# Editing a minibinder against a nucleotidyltransferase

The target is a nucleotidyltransferase.

Target sequence: MPEKSPVLYLEDILDSIEKIQKYLGDSSFDEFLENEMLIDAVIRNLEVIGEAAGHIAPEIRVKYPEIEWKKIVGLRNILIHDYSGIDLDIVWDVIKYRLNPLETNVRQVLKEEKSHEG

Starting binder sequence: DLRELFEQLSPSQRKLVYAISLLAFFGYDPEDIIEILDSNNDDVDDDLIEAALEFYEYYLEEFA

The predicted pose of the binder on its target:
Amino acid sequence: MPEKSPVLYLEDILDSIEKIQKYLGDSSFDEFLENEMLIDAVIRNLEVIGEAAGHIAPEIRVKYPEIEWKKIVGLRNILIHDYSGIDLDIVWDVIKYRLNPLETNVRQVLKEEKSHEG
Amino acid sequence: DLRELFEQLSPSQRKLVYAISLLAFFGYDPEDIIEILDSNNDDVDDDLIEAALEFYEYYLEEFA
């Protein structure tokens, strides 16, 4: 039952989003660029988000088309090969300004899926 | 196999695919992605951006 439930995977997604936000803290862009450990931690958590999303059953995903499930899984598959060429300006802008909408959507999905499990 | 396909890309093409993948993940639509990549004052022309977007869409259909 827990193995088939999306709740644990949705919680993993939220946990990884929250970790990115916590690790980033009040860092400036220049501080981010100079901190290889922070960069790796951010990228790792983006991979974890994609991995967790990939475990959620297609029957669940079709209920929530506002989340770009395929693109979330797709980014993880690209990141695991070699991210040395990734544009850190774009990573920074996305995690600073776009991560919150994703969190809001995933949190709503989690709420609805928990209500079905009682 | 996906590694081999990705390794055939030039460094400039890889950089664009990473950027496209990241922007798409966070909900940017293709028109916004093109505009963002164009506005960065790089030596990247529209044909290169569109080719990278086509590669990404192909990749997404085949491997995601």
């Amino acid at each position: 039952m827990p193995e088939k439930s999306p709740v644990l995977y949705l919680e993993d997604i939220l946990d990884s989003i929250e970790k990115i936000q916590k690790y980033l803290g009040d860092s400036s862009f220049d501080e981010f660029l100079e901190n290889e450990m922070l960069i790796d931690a951010v990228i790792r958590n983006l991979e974890v988000i994609g991995e967790a999303a990939g475990h959620i059953a297609p029957e669940i995903r079709v209920k929530y088309p506002e989340i770009e499930w395929k693109k979330i899984v797709g980014l993880r598959n690209i990141l695991i090969h070699d991210y040395s060429g990734i544009d850190l300006d774009i990573v920074w802008d996305v995690i600073k300004y776009r991560l919150n909408p994703l969190e809001t959507n995933v949190r709503q999905v989690l709420k609805e899926e928990k209500s079905h499990e009682g | 196999d996906l590694r081999e396909l990705f390794e055939q890309l030039s460094p400039s093409q890889r950089k664009l695919v990473y950027a496209i993948s990241l922007l798409a993940f966070f909900g940017y639509d293709p028109e916004d992605i093109i505009e963002i990549l164009d506005s960065n004052n790089d030596d990247v022309d529209d044909d290169l951006i569109e080719a990278a977007l086509e590669f990404y869409e192909y990749y997404l259909e085949e491997f995601a």

All structures and effects on binding here are a model's predictions, presumably reasonable guesses, and none has been measured.

## Step 1: S21N/Y59R

How does S21N/Y59R compare with its parent, the best design so far, which here is the starting binder?

It is a poorer predicted binder and is dropped. The binder's Y59 hydrogen-bonds to the backbone of target G74 and packs against G74 and I78, while S21 only grazes the target. The variant has no reliable pose, so losing the tyrosine ring is just one possible cause.

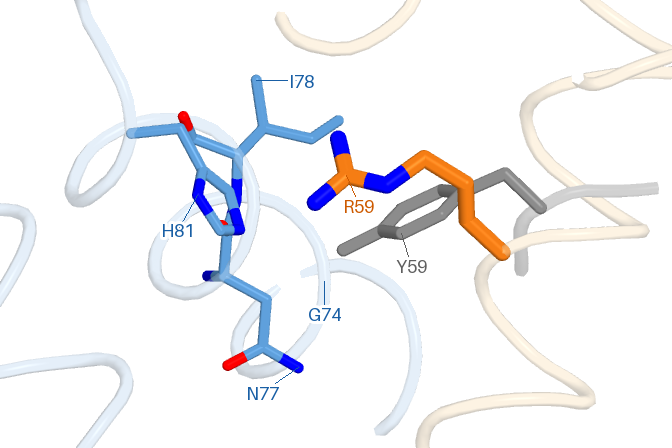
Y59R laid onto the parent's pose, with the old side chain gray, the new one orange and target G74, N77, I78 and H81 blue. Throughout, dashed lines are the polar contacts of just the one model drawn; some don't hold up in repeat predictions, and the text doesn't count them.

## Step 2: R3A/L23F

What does R3A/L23F do to the starting binder?

It is predicted to impair binding, so the parent stays. Binder R3 rests on target H81, and L23 on target I90. Alanine may be too short for the first contact or phenylalanine too bulky for the second, but the variant's placement is too uncertain to tell.

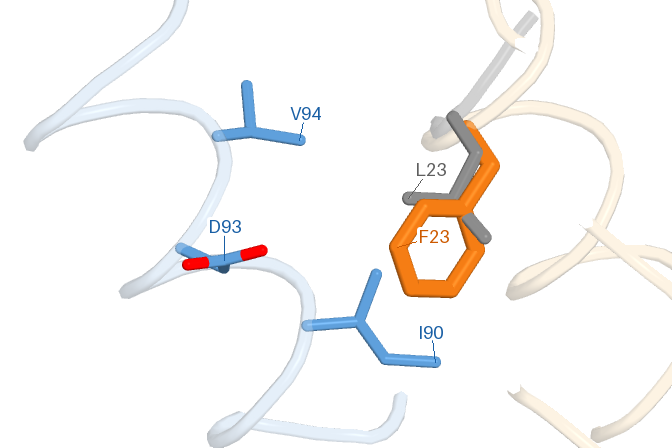
L23F beside target I90, D93 and V94.

## Step 3: A19Y/L23F/F25I

How does the design fare with A19Y/L23F/F25I?

The calculation disfavors it, and it is discarded. Binder A19 and L23 both face target I90, where two added rings could crowd each other. Binder F25, which lies against target I49, I72, L75 and L102, changes too. With no dependable pose, the effects cannot be separated.

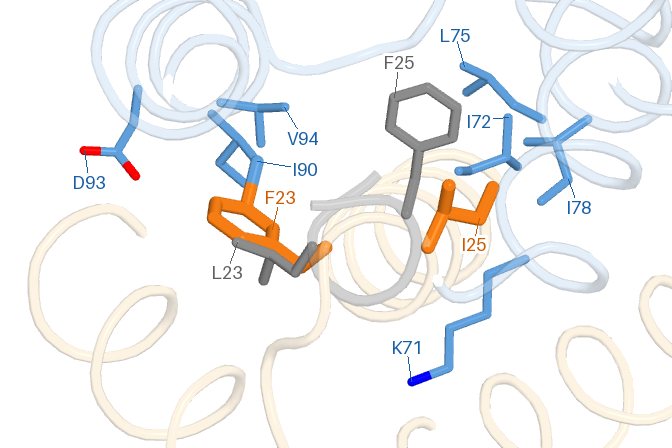
F25I and L23F near target I72, L75, I90 and V94.

## Step 4: A19E/L60R

What follows from introducing two charges with A19E/L60R?

Predicted binding is poorer, and neither edit is kept. The model cannot place this variant with confidence. Judging from the parent, A19E brings a carboxylate near the target's hydrophobic I90, and L60R puts a positive charge where leucine packs on target K71. Either could be costly.

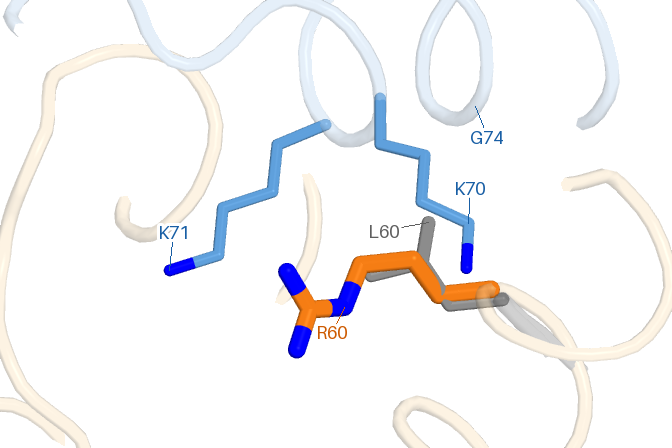
L60R laid onto the parent's pose beside target K70, K71 and G74.

## Step 5: R3Y/Y18I/F26L

How does R3Y/Y18I/F26L affect predicted binding?

It is a better predicted binder and becomes the parent. Binder Y3 keeps the contact with target H81. Binder I18 still packs on target I78 and I86, but gives up tyrosine's contacts with Y83 and G85 and its hydrogen bond to the D82 backbone.

Binder L26 lies on target D93 and V94, whereas phenylalanine reached L46, V94, R98 and L99. The neighboring F25 leaves target I49, picks up V94 and R98, and bonds to R98 through its backbone. Smaller side chains may let helix 2 settle differently, though no single edit can take the credit.

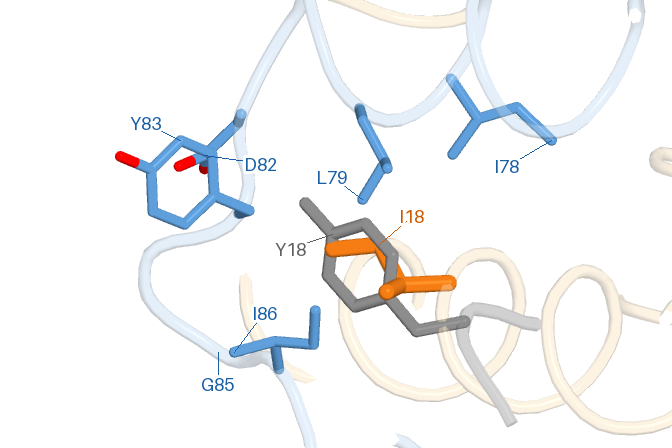
Y18I among target I78, D82, Y83, G85 and I86.

## Step 6: A24W/F25V

What happens when the new parent receives A24W/F25V?

The pair is predicted to impair binding greatly and is rejected. Binder A24 sits against target K71, where tryptophan may not fit. Valine replaces the F25 ring, which touches target I72, L75, V94, R98 and L102. No trustworthy pose emerges to show which change matters.

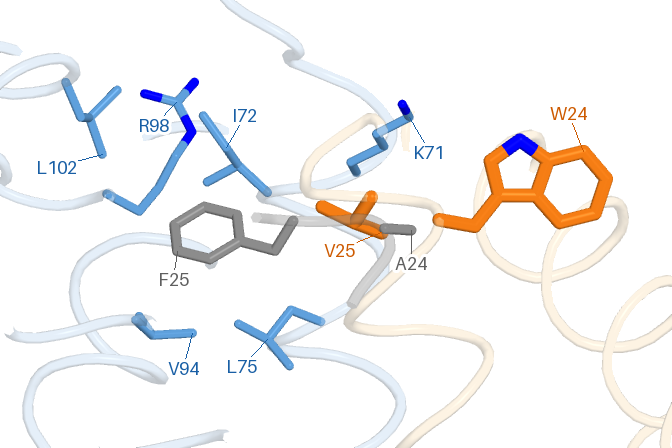
F25V and A24W laid onto the parent's pose near target K71, I72, L75 and R98.

## Step 7: F6Y/A19G

How does the calculation treat F6Y/A19G?

It strongly disfavors the pair, leaving the parent in place. Binder F6 packs on target I78 and H81, and tyrosine adds only a hydroxyl. Binder A19 hardly reaches target I90, but glycine could loosen helix 2. That is conjecture, since the variant has no convincing pose.

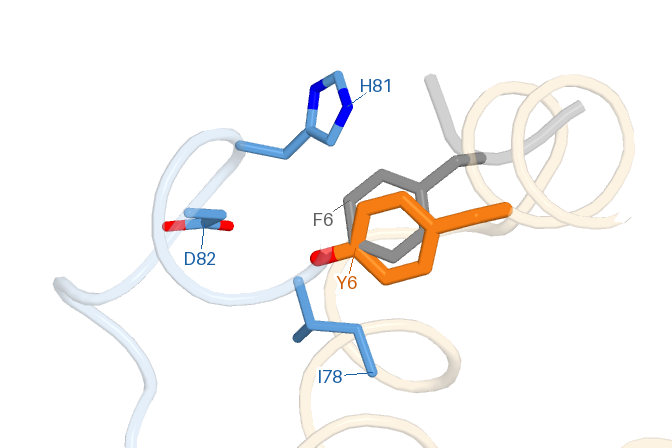
F6Y beside target I78, H81 and D82.

## Step 8: K15Q/A24P

What is the effect of K15Q/A24P?

The result is a much poorer predicted binder and is set aside. Binder K15 only brushes target G85, while A24 contacts target K71. Proline lacks the backbone NH that a helix uses for hydrogen bonding, so it may distort helix 2. The model offers no reliable arrangement to check this.

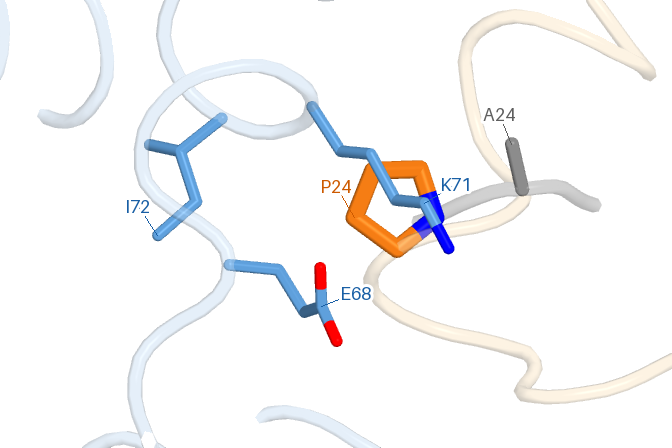
A24P laid onto the parent's pose beside target E68, K71 and I72.

## Step 9: E7D/F25A

How does shortening two side chains with E7D/F25A turn out?

It is predicted to improve binding, and both edits carry forward. Binder D7 hydrogen-bonds to target H81, which glutamate scarcely touched. Binder A25 keeps contact with target I72 and L75 but lets go of V94, R98 and L102.

The pose shifts: binder L22 gains target V94, L26 gains L102 and K15 gains D87, while these leucines leave I86 and D93, respectively, and Y59 leaves N77. Removing the ring may let the leucines seat better, although the new hydrogen bond could also explain the gain.

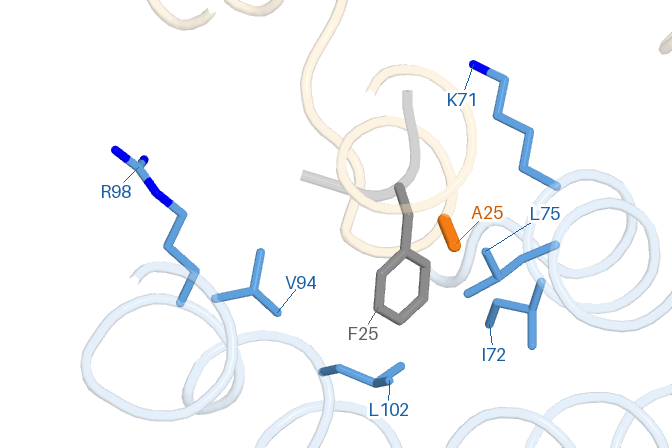
F25A near target I72, L75, V94, R98 and L102.

## Step 10: F6Y/S21A

What does F6Y/S21A do to this parent?

The calculation favors it, making it the next parent. Binder Y6 keeps phenylalanine's contact with target H81 and adds packing and a hydrogen bond with D82. Binder A21, like serine, only skims target L75 and I78, but alanine may steady the helix. Binder I18 also gains target D82, and F63 gains K70 and V73.

F6Y was part of a disfavored pair in step 7, so A19G or the different parent probably accounts for that result.

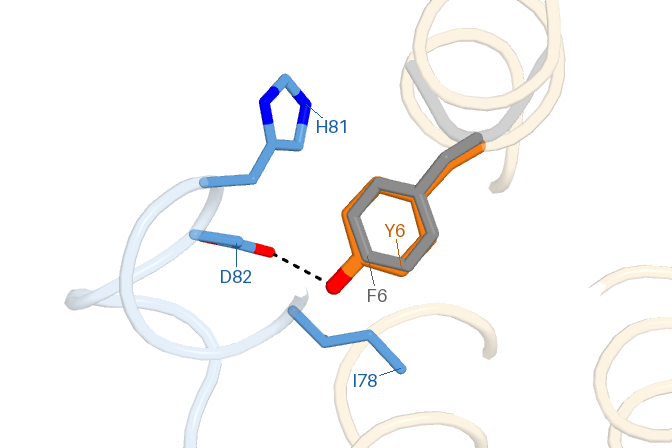
F6Y with target I78, H81 and D82.

## Step 11: K15R/L22A

How does K15R/L22A compare with the parent?

It is a far poorer predicted binder and is not kept. Arginine preserves the charge of binder K15, which lies against target D87. Alanine, however, removes most of the L22 side chain that packs on target L75, V91 and V94. An unfilled hydrophobic hollow is a plausible cause, though the pose is unresolved.

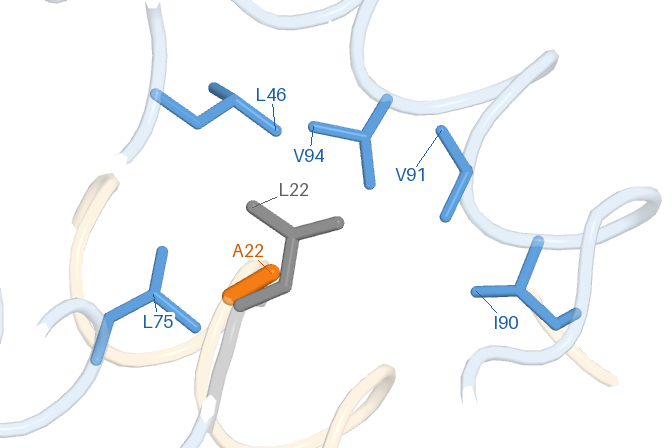
L22A among target L46, L75, I90, V91 and V94.

## Step 12: L22A/E54D/E61D

What is predicted for L22A/E54D/E61D?

Binding is predicted to be severely impaired, and the parent stands. Again there is no dependable pose. Binder E54 and E61 make no steady target contact, which points toward the lost L22 packing, although aspartates could also weaken helix 4.

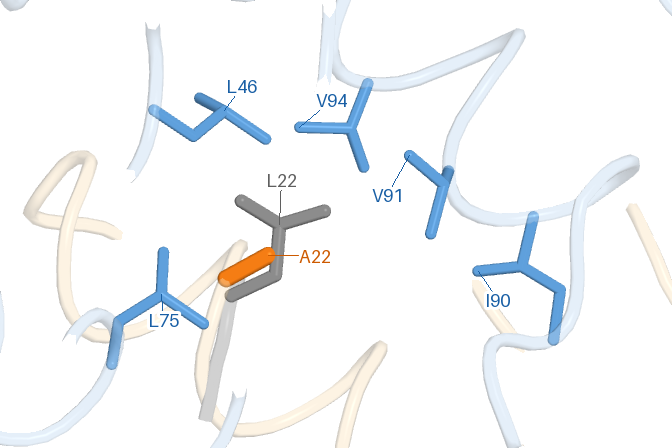
L22A facing target L75, V91 and V94.

## Step 13: L26W/L37W/F63M

How does the design respond to L26W/L37W/F63M?

The calculation strongly disfavors it, and it is dropped. Binder W26 adds target L46 and L75 to leucine's contacts, and W37 touches target D87 as well as I90. But binder M63 retains only target G74, losing phenylalanine's hold on K70, V73 and N77. Binder N40 gains target D89, while K15 leaves D87 and Y28 loses its hydrogen bond to R98. The extra tryptophan contacts apparently do not offset these losses, and the bulk may itself be a burden.

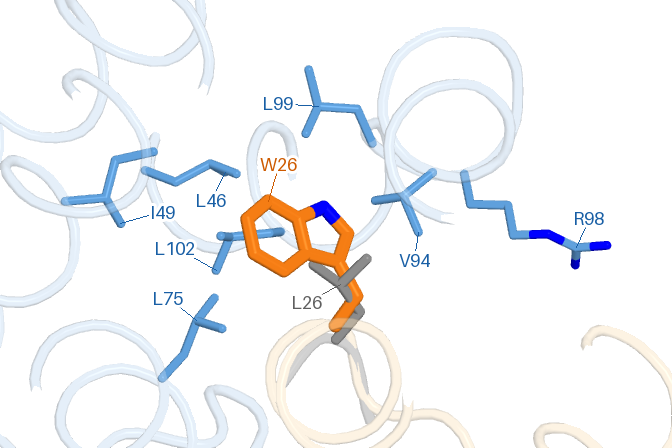
L26W among target L46, L75, V94, R98, L99 and L102.

## Step 14: V17I/L22A

Where does V17I/L22A leave predicted binding?

The variant is a much poorer predicted binder, so the parent is unchanged. V17I modestly enlarges a residue that only grazes target I78. Although the variant cannot be placed reliably, the likelier cause is again the loss of binder L22 from target L75, V91 and V94.

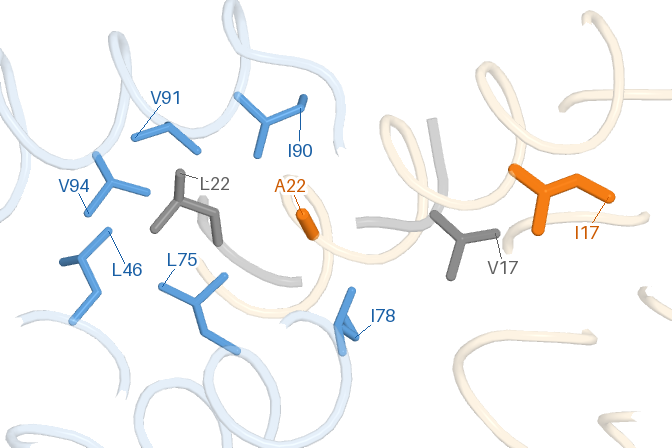
L22A and V17I near target L75, I78, V91 and V94.

## Step 15: L22V/A24L

What comes of L22V/A24L?

It is predicted to impair binding sharply and is discarded. Valine keeps binder position 22 hydrophobic, but is shorter than leucine and less suited to a helix. Leucine at 24 adds bulk where alanine just brushes target E68 and K71. Without a firm pose, either explanation remains open.

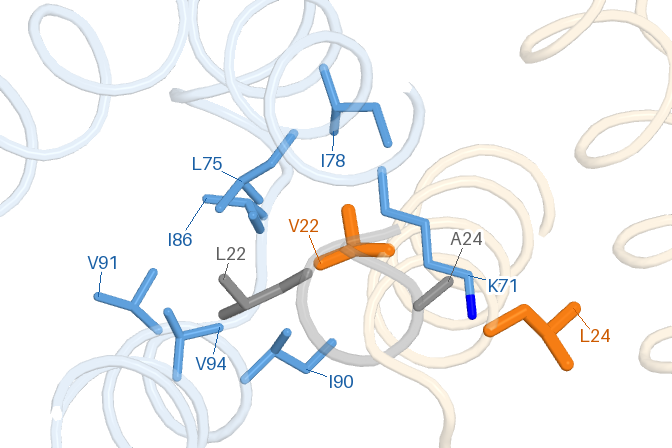
L22V and A24L near target K71, L75, V91 and V94.

## Step 16: Y3Q/A24W/Y59M

How is Y3Q/A24W/Y59M judged?

It is heavily disfavored by the calculation and goes no further. The binder loses the rings that rest on target H81 (Y3) and on G74 and I78 (Y59), and tryptophan again appears beside target K71. Any of these could contribute, as the variant's position on the target is uncertain.

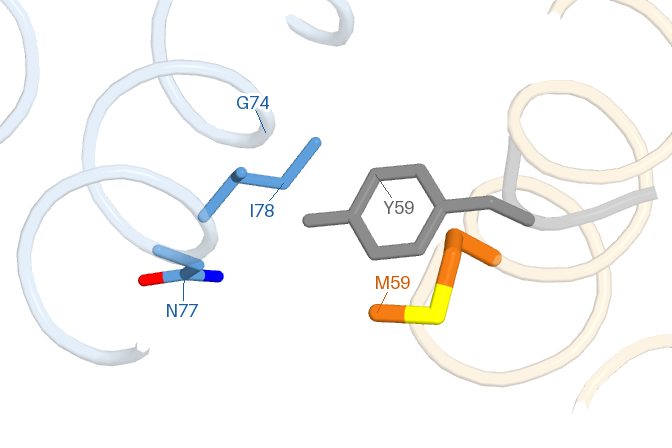
Y59M laid onto the parent's pose beside target G74, N77 and I78.

## Step 17: K15R/L26F/Y56L

What difference does K15R/L26F/Y56L make?

Predicted binding is far poorer, and the parent is retained. Binder R15 touches target G85 instead of D87, F26 adds target L46, and L56 loses tyrosine's faint contact with target K71. Binder A24 gains K71 and Y28 bonds to target D93, but I18, I36 and L37 leave target I78, R98 and I90, respectively. As in step 13, a ring at 26 reaches further while contacts elsewhere fall away, perhaps because it changes how the binder sits.

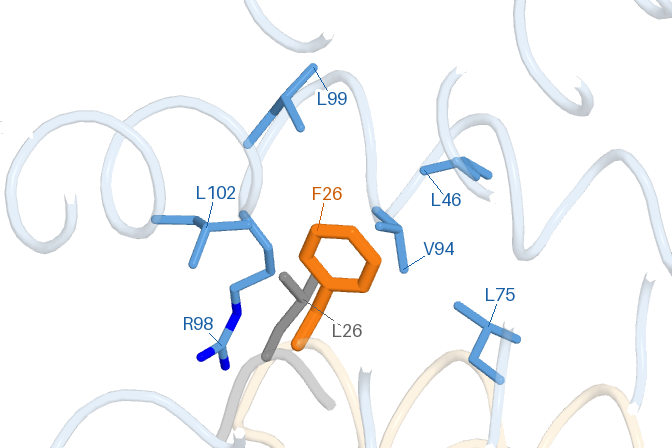
L26F among target L46, V94, R98, L99 and L102.

## Step 18: D7H/Y59S/F63S

How does D7H/Y59S/F63S perform?

It is a much poorer predicted binder and is rejected. Binder S59 loses the hydrogen bond to the target's G74 backbone and hardly reaches I78. Binder S63 bonds to target N77 but gives up the ring's packing on K70, V73, G74 and N77. Binder H7 trades aspartate's hydrogen bond with target H81 for packing on D82, and Y6 loses both H81 and D82. The interface thus appears weakened at both helix 1 and the C-terminal end.

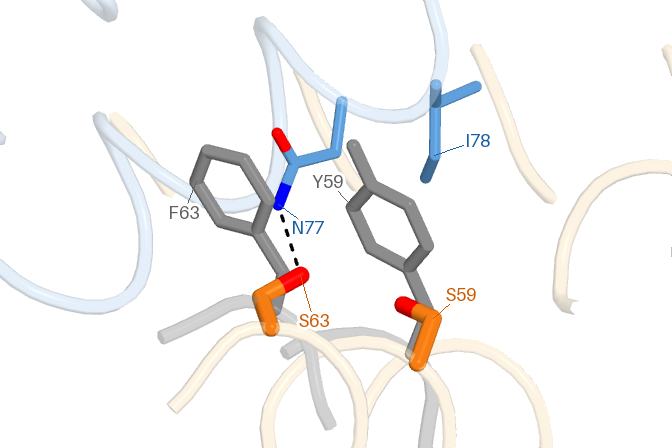
F63S and Y59S near target N77 and I78, with the old binder laid onto the new pose.

## Step 19: L22A/N40T

What does the calculation make of L22A/N40T?

It strongly disfavors the pair, and the parent stays. Binder N40 packs on target I90, so threonine could disturb that contact. No credible pose results, as with every L22A variant, which suggests that the missing leucine is the shared problem.

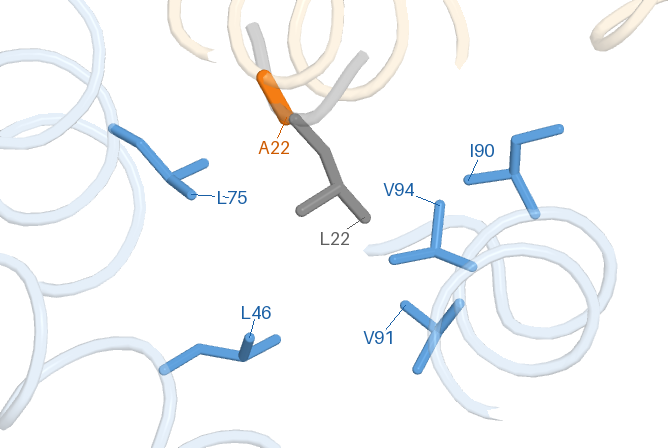
L22A laid onto the parent's pose near target L75, I90, V91 and V94.

## The best design and what the target wants

The best design comes from step 10 and carries R3Y/F6Y/E7D/Y18I/S21A/F25A/F26L. It is a far better predicted binder than the start, and its interface is modelled with confidence.

Final binder sequence: DLYELYDQLSPSQRKLVIAIALLAALGYDPEDIIEILDSNNDDVDDDLIEAALEFYEYYLEEFA

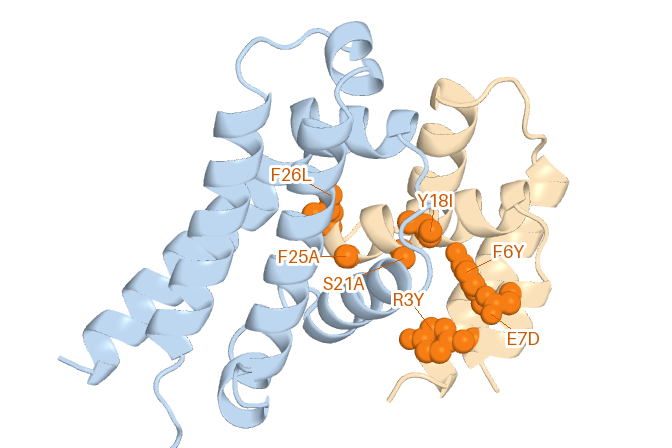
The final complex, with the target pale blue, the binder pale orange and the side chains that differ from the start as orange spheres.

The predictions favor medium-sized aliphatic side chains along the binder's helix 2: I18 on target I78 and I86, L22 on L75, V91 and V94, L23 on I90, and L26 on V94, R98, L99 and L102. The case for L22 is strongest, as every variant that shortens it is strongly disfavored. Alanines at binder positions 19, 21, 24 and 25 probably let this helix sit close.

Around that core, the predictions favor rings and polar partners. Binder Y3, Y6 and D7 engage target H81, with Y6 also hydrogen-bonding to D82. Binder R14 forms a salt bridge with target D82, K15 and N41 meet D87, and Y28 bonds to R98. At the C-terminal end, binder Y59, L60 and F63 cover the target helix from K70 to I78.

The calculations argue against shortening binder L22, replacing A19 or A24, putting rings at 23 or 26, and removing those at 59 and 63. These edits always come with others, so each individual lesson is an inference. Overall, the predictions favor side chains that fit together across the whole interface over a larger residue that adds contacts in one spot.